The target is an ASCH domain-containing protein from Actinomycetes. The site spans its N-terminal segment, nearby strands and loops, and a helix rich in lysine and arginine.

Target sequence: MLFEPRLRAGIHDGTISVAYRRWKRPQVKVGGRYRVGSDRIRSMTEFDFIEVDAVDEIGARDIDDADALLAGYPSAEAARSDVGANGDDQLYRLAFRKIDMADPRAELASSAALSVEDLAEIDARLDRMDRSAKPGPWTREVLREIAERPEVRAKDLESCSRWPDLATFKVHVRKLKNLGLTLSLPVGYRLSPRGVEYLVRSSR

The starting design, a 73-residue minibinder: RTALERVLYSSEMEELSNEVGQELSDKLGLTEEEVQYLFHDIMEDYLEAKGYTDPKQTLYSFKDEVIKELLSQ

Here is the predicted structure of the unmutated complex.
């Protein structure tokens, strides 16, 4: 789900447990589990998950001040204004709670304990990505550049120019992140502890 | 709160991101959630770089461009 950064601390501590949405149809389900944080790591609240307890259709006029506080608004009027709803508009009201669920990607990325088998698996996956890539082999070039130039905007990395556009480059860097090798920052990237260990052990 | 943040965290953006996640998950070899966040991140870059005059029109104007970029491998 897409939560504004300002709400994430309140979701983490449980003071925020409601959201309003102007969806054409439900986008979540009761019992569904959803990440709170964004792709960019700013704090530990980026790793929180919620479980949805209720999805109800309401009129925007049904929002009161007490309910709006649970959604992180100072008043019902502030909530209606933010979602762009008049009193007659229909909304979805989500009730949810923060759950204790580890982010598997964050756990993988933080582990620098690589076995010989782990190194071989990373090599095999990177080799497969390199073989299928139109620009040719790219994975180690990108990893080395991120290691040498941490916190540099993706568009300012030399590796970016080998791809048709910025979005295509970011998709490919995401595949490295899915192996636990990179971290996405508010500006650019950094190697994870796992990514650092891989490069050290792979004769770098 | 900025006009950019209103667009990025709107219900319309969330619906669009979910739809793209469902459509492109298998093609990209990513989870639906991973595609959703990647689409949202790329859209932020587009909105910052190209500007916008109407949040609703801006979303639809960039949807097809971002999808084309995601698929152009």
């Amino acid at each position: 789900m897409l939560f504004e950064p300002r709400l994430r601390a309140g979701i983490h501590d449980g003071t925020i447990s409601v959201a309003y949405r102007r969806w054409k149809r439900p986008q979540v389900k009761v019992g569904g589990r959803y990440r709170v944080g964004s792709d960019r790591i700013r704090s530990m609240t980026e790793f929180d998950f919620i479980e949805v307890d209720a999805v109800d259709e309401i009129g925007a006029r049904d929002i009161d001040d007490a309910d709006a506080l649970l959604a992180g608004y100072p008043s019902a009027e502030a909530a209606r204004s933010d979602v762009g709803a008049n009193g007659d508009d229909q909304l979805y009201r989500l009730a949810f709670r923060k759950i204790d669920m580890a982010d598997p990607r964050a756990e993988l990325a933080s582990s620098a304990a690589l076995s010989v088998e782990d190194l071989a698996e990373i090599d095999a996956r990177l080799d497969r990505m390199d073989r299928s890539a139109k620009p040719g082999p790219w994975t180690r070039e990108v990893l080395r550049e991120i290691a040498e130039r941490p916190e540099v905007r993706a568009k300012d990395l030399e590796s970016c120019s080998r791809w048709p556009d910025l979005a295509t480059f970011k998709v490919h860097v995401r595949k490295l992140k899915n192996l636990g090798l990179t971290l996405s920052l508010p500006v650019g990237y950094r190697l994870s502890p796992r990514g650092v260990e891989y490069l050290v052990r792979s004769s770098r | 709160r900025t006009a950019l943040e209103r667009v990025l965290y709107s219900s319309e953006m969330e619906e669009l991101s979910n739809e793209v996640g469902q459509e492109l998950s298998d093609k990209l070899g990513l989870t639906e959630e991973e595609v959703q966040y990647l689409f949202h991140d790329i859209m932020e870059d587009y909105l910052e770089a190209k500007g916008y005059t109407d949040p609703k029109q801006t979303l639809y104007s960039f949807k097809d461009e971002v999808i084309k970029e995601l698929l152009s491998q």

Every structure and binding effect here is computed; none is measured. Each trial makes substitutions in the parent, meaning the best binder so far.

## Trial 1: Position 69

Glu69→Ser sends predicted affinity up. The glutamate lies against target Asp165, putting two negative charges together, whereas the small, neutral serine hydrogen bonds to target Thr168. Relief of that repulsion may help, although binder Glu65 now approaches the same aspartate. Ser69 carries forward.

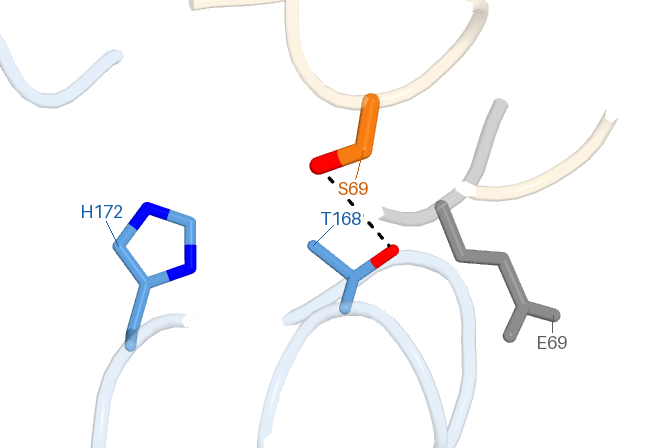
Glu69→Ser near target Thr168 and His172, with the old side chain gray, the new one orange and target residues blue. Each close-up shows one of several predicted models, with close polar atoms joined by dashes; the text follows the consensus of the predictions, so the two can differ.

## Trial 2: Positions 38, 40 and 42

With Leu38→Phe, His40→Phe and Ile42→Thr, predicted affinity falls sharply. The binder shifts: position 38 moves from target Lys170, Val171 and Arg174 to Lys175 and Asn178, while position 42 takes over target Val171 and Arg174. Position 40 leaves target Leu2, and binder Glu33 loses its salt bridge to target Arg35. New salt bridges from binder Asp41 apparently cannot compensate. No single substitution can be blamed, and the parent stays.

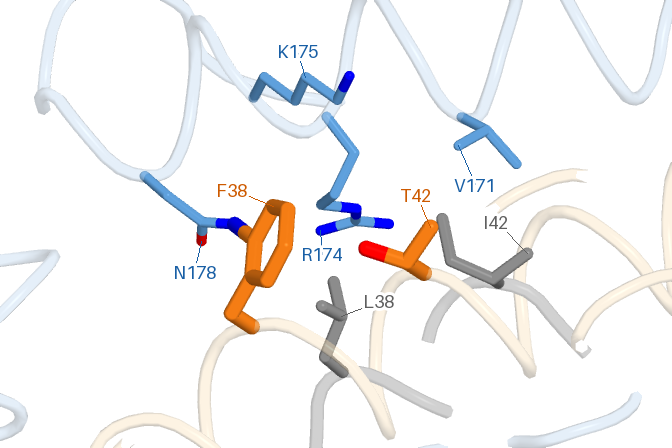
Leu38→Phe and Ile42→Thr near target Val171, Arg174, Lys175 and Asn178, with the parent overlaid on the new pose.

## Trial 3: Positions 15, 38 and 69

The complex bearing Glu15→Arg, Leu38→Phe and Ser69→Lys is predicted to be far looser than the parent's. No reliable binding arrangement emerges. The parent's Glu15 rests against target Trp23, Lys24 and Gln27, so arginine could introduce repulsion with that lysine, though the other changes may matter too. All three are dropped.

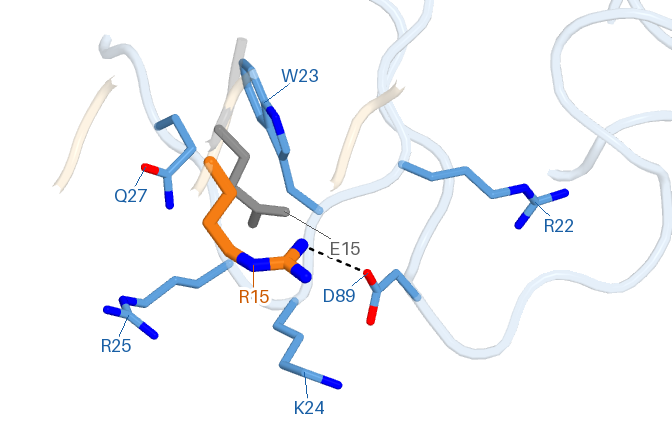
Glu15→Arg near target Trp23, Lys24, Arg25 and Gln27.

## Trial 4: Position 10

Ser10→Pro sends predicted affinity far down. The variant cannot be placed with confidence, and serine's glancing contact with target Leu2 does not explain why. Proline restricts the backbone and lacks an amide hydrogen, so it might distort the turn between binder Tyr9 and Ser11, both interface residues. Ser10 stays.

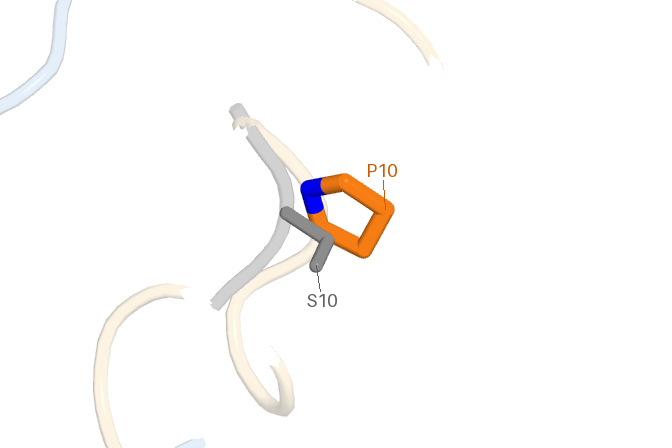
Ser10→Pro, with no target residue close enough to draw.

## Trial 5: Positions 14, 15 and 38

With Glu14→Gln, Glu15→Asp and Leu38→Trp, computed affinity drops steeply. Where this variant sits is uncertain. In the parent, Glu14 forms a salt bridge with target Arg21 and hydrogen bonds to target Trp23 and the Leu2 backbone. Glutamine removes that charge, aspartate shortens the neighboring side chain, and tryptophan adds bulk beside the target helix. Any could contribute, and none is kept.

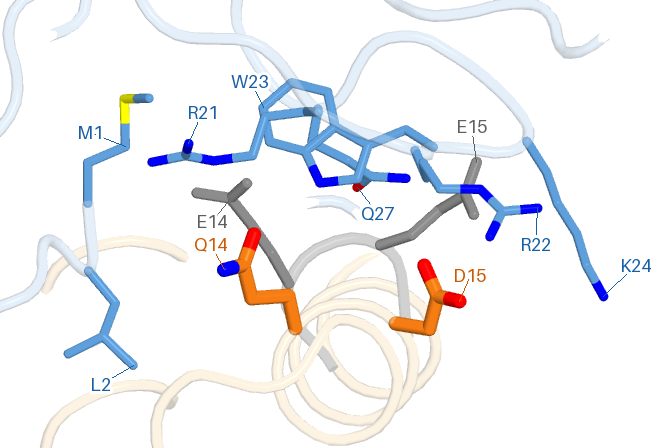
Glu14→Gln and Glu15→Asp near target Leu2, Arg21, Trp23 and Lys24.

## Trial 6: Positions 33 and 37

The binder bearing Glu33→Gln and Tyr37→Phe is expected to form a tighter complex. Position 33 trades a salt bridge with target Arg35 for hydrogen bonds to the backbone of target Arg33 and Arg35, plus contact with Tyr34 between them. Glutamine's amide can both donate and accept hydrogen bonds, which suits an exposed strand.

Position 37 loses its hydrogen bond to target Gly37, but the more hydrophobic ring settles against target Leu2, Arg35 and Gly37. Either substitution could drive the gain, and both carry forward.

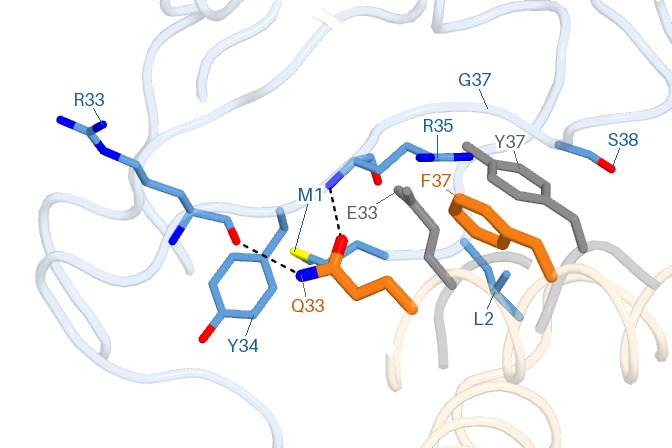
Glu33→Gln and Tyr37→Phe near target Leu2, Arg33, Tyr34, Arg35 and Gly37.

## Trial 7: Positions 37 and 44

Phe37→Asp with Glu44→Asp takes modelled affinity sharply down. Asp37 forms salt bridges with target Arg35 and Arg105, but the ring's packing disappears, the binder shifts, and its Gln33 loses both backbone hydrogen bonds. Position 44 gives up only a marginal contact with target Arg40. Added charge pairs seem a poor exchange for the fit along the strand. The parent stays.

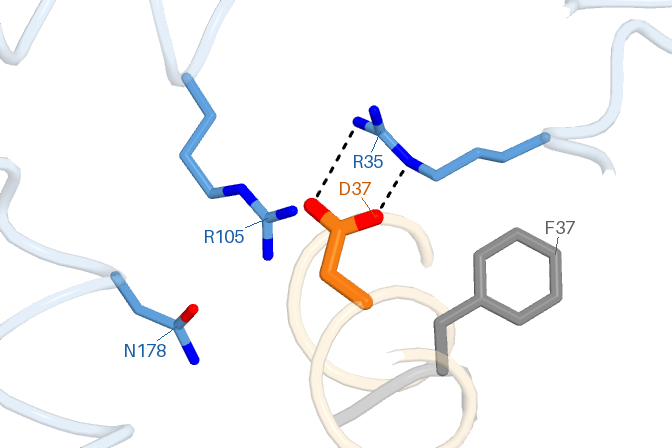
Phe37→Asp near target Arg35, Arg105 and Asn178, with the parent overlaid on the new pose.

## Trial 8: Positions 14, 36 and 70

With Glu14→Ser, Gln36→Phe and Leu70→Phe, predicted affinity falls a long way. There is no dependable model of the new contacts. Serine is uncharged and probably too short to maintain Glu14's network with target Leu2, Arg21 and Trp23. The rings might also fit poorly where Gln36 meets target Leu2 and Leu70 grazes target Val171. All three are discarded.

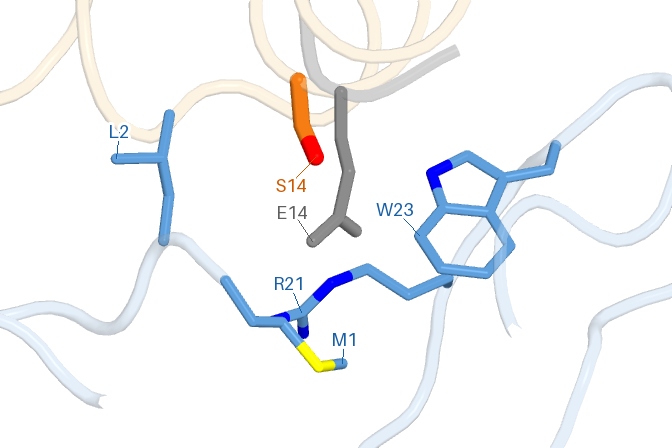
Glu14→Ser near target Met1, Leu2, Arg21 and Trp23.

## Trial 9: Positions 38, 42 and 69

The complex bearing Leu38→Phe, Ile42→Thr and Ser69→Glu is predicted to be tighter than the parent's. Leu38 only brushes the target helix in this parent, while the larger phenylalanine lies against target Val171, Arg174 and Lys175. Arginine and lysine have long hydrocarbon stems that can support a ring. Position 42 moves from target Ala167 to Val171.

The restored Glu69 now meets target Val171 and His172 and makes a backbone hydrogen bond to target Lys175. It no longer contacts target Asp165, which may explain why its charge is acceptable here. All three carry forward, with their individual contributions unresolved.

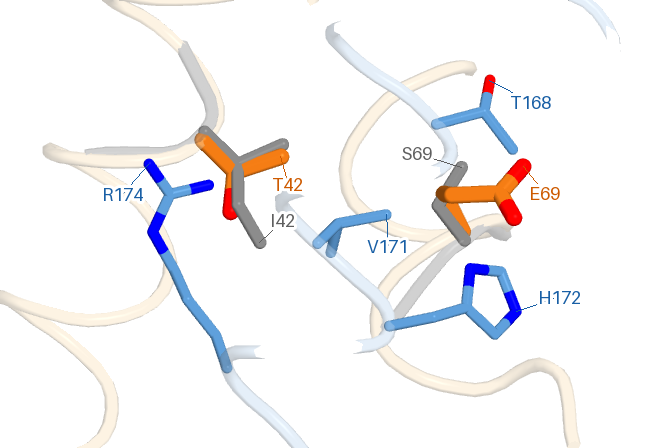
Ser69→Glu and Ile42→Thr near target Thr168, Val171, His172 and Arg174, with the parent overlaid on the new pose.

## Trial 10: Position 11

Ser11→Thr leaves predicted affinity about flat. Serine hydrogen bonds to the backbone of target Arg22, while threonine, with its extra methyl group, leans on target Trp23 instead. The exchange appears roughly even, and Ser11 stays.

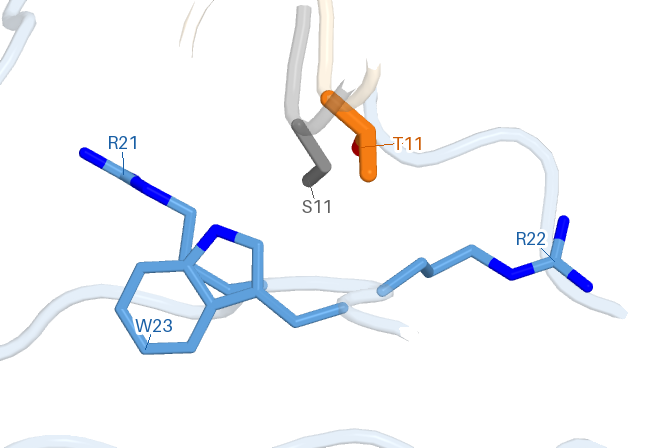
Ser11→Thr near target Arg21, Arg22 and Trp23.

## Trial 11: Positions 38 and 40

With Phe38→Leu and His40→Phe, computed affinity falls. Leucine keeps contact with target Arg174 but loses Val171 and Lys175 on the same helix. Phe40 touches target Leu2, as histidine does. Reduced packing at 38 is a plausible cause, though an effect at 40 cannot be excluded. Neither is kept.

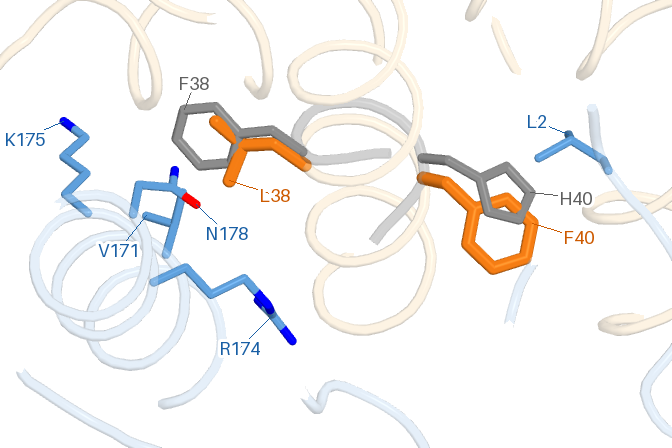
Phe38→Leu and His40→Phe near target Leu2, Val171, Arg174 and Lys175.

## Trial 12: Position 9

The binder bearing Tyr9→Glu is expected to form a much looser complex. Tyrosine covers target Leu2, Phe3, Glu4 and Pro5 and hydrogen bonds to target Arg8; the variant finds no convincing placement. Glutamate probably fails because it removes a broad aromatic surface and brings negative charge near target Glu4. Tyr9 stays.

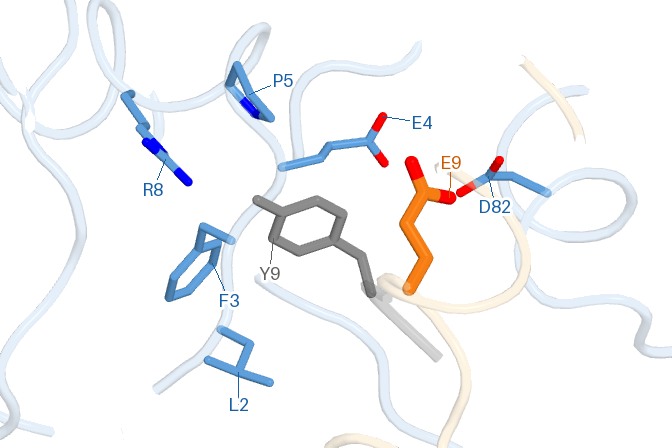
Tyr9→Glu overlaid on the parent's pose, near target Leu2, Phe3, Glu4, Pro5 and Arg8.

## Trial 13: Positions 15 and 34

Glu15→Asp with Glu34→Asp brings predicted affinity down. Both preserve charge while removing one methylene. Asp15 scarcely reaches target Trp23, Lys24 and Gln27 and loses the hydrogen bond to that lysine's backbone. Asp34 retains the salt bridge to target Arg105 and adds one to target Arg35, although binder Gln33 and Phe37 each lose some packing. Shorter reach at 15 may explain the decline, and the parent stays.

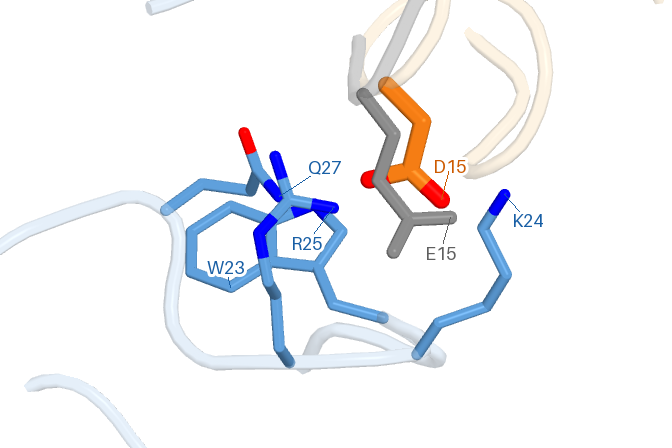
Glu15→Asp near target Trp23, Lys24, Arg25 and Gln27.

## Trial 14: Position 72

With Ser72→Asn, modelled affinity stays about where it is. The backbone hydrogen bond to target Lys175 survives, while serine's additional hydrogen bond to it disappears, suggesting that this bond near the binder's end adds little. Ser72 is retained.

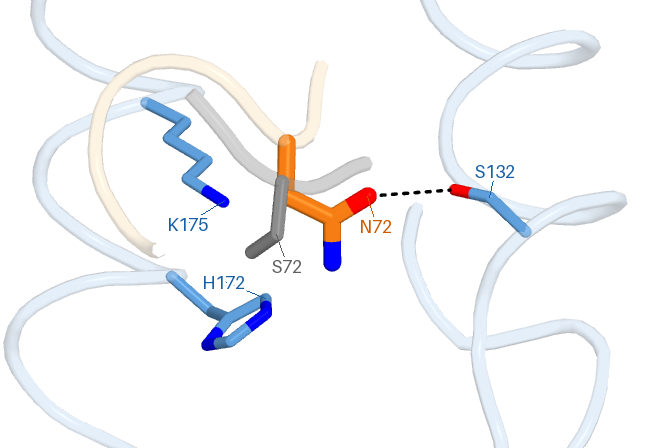
Ser72→Asn near target Ser132, His172 and Lys175.

## Trial 15: Positions 1 and 73

The complex bearing Arg1→Trp and Gln73→Leu is predicted to be looser than the parent's. Tryptophan touches target Glu4 but cannot reproduce arginine's salt bridges to target Glu4 and Asp82. Position 73 moves from target Arg128 to Lys175 and Asn178, and binder Leu30 loses contact with that asparagine. Either end could be responsible, and neither substitution is kept.

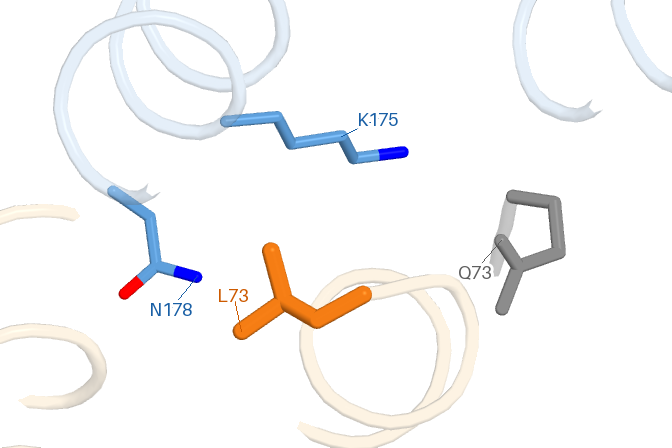
Gln73→Leu near target Lys175 and Asn178, with the parent overlaid on the new pose.

## What the predictions favor

The best design comes from trial 9: RTALERVLYSSEMEELSNEVGQELSDKLGLTEQEVQFFFHDTMEDYLEAKGYTDPKQTLYSFKDEVIKELLSQ

It differs from the start by Glu33→Gln, Tyr37→Phe, Leu38→Phe and Ile42→Thr. Its predicted binding is far stronger, and its interface is modelled with confidence.

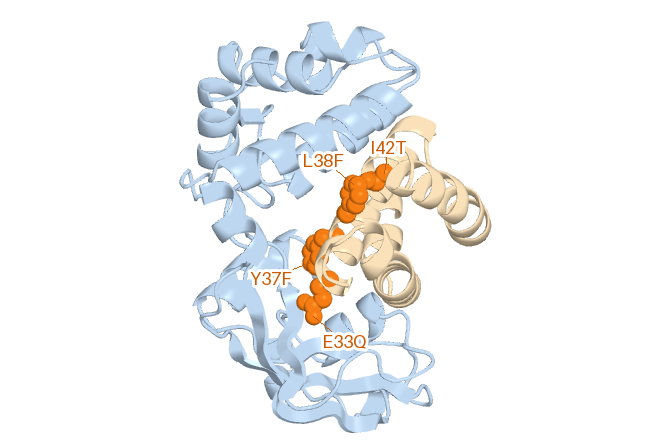
The final complex, with the target pale blue, the binder pale orange and side chains that differ from the start as orange spheres.

Around the target's N-terminus and Trp23, the predictions favor an aromatic Tyr9 and full-length glutamates at binder positions 14 and 15. Along the target's Arg35 strand, they favor an amide at binder position 33 and a hydrophobic ring at 37. Against the target's Val171 helix, they favor binder Phe38 with the small Thr42 and Glu69, a preference that seems to depend on the surrounding interface. Binder Arg1 complements an acidic patch. Apart from Tyr9, these preferences rest on grouped substitutions.

The same predictions argue against proline at binder position 10, acids replacing the rings at 9 or 37, shortening or neutralizing Glu14 and Glu15, and an acid at 69 when it faces target Asp165. Although the site is rich in positive charge, close packing and well-placed backbone hydrogen bonds appear to serve it better than simply adding salt bridges.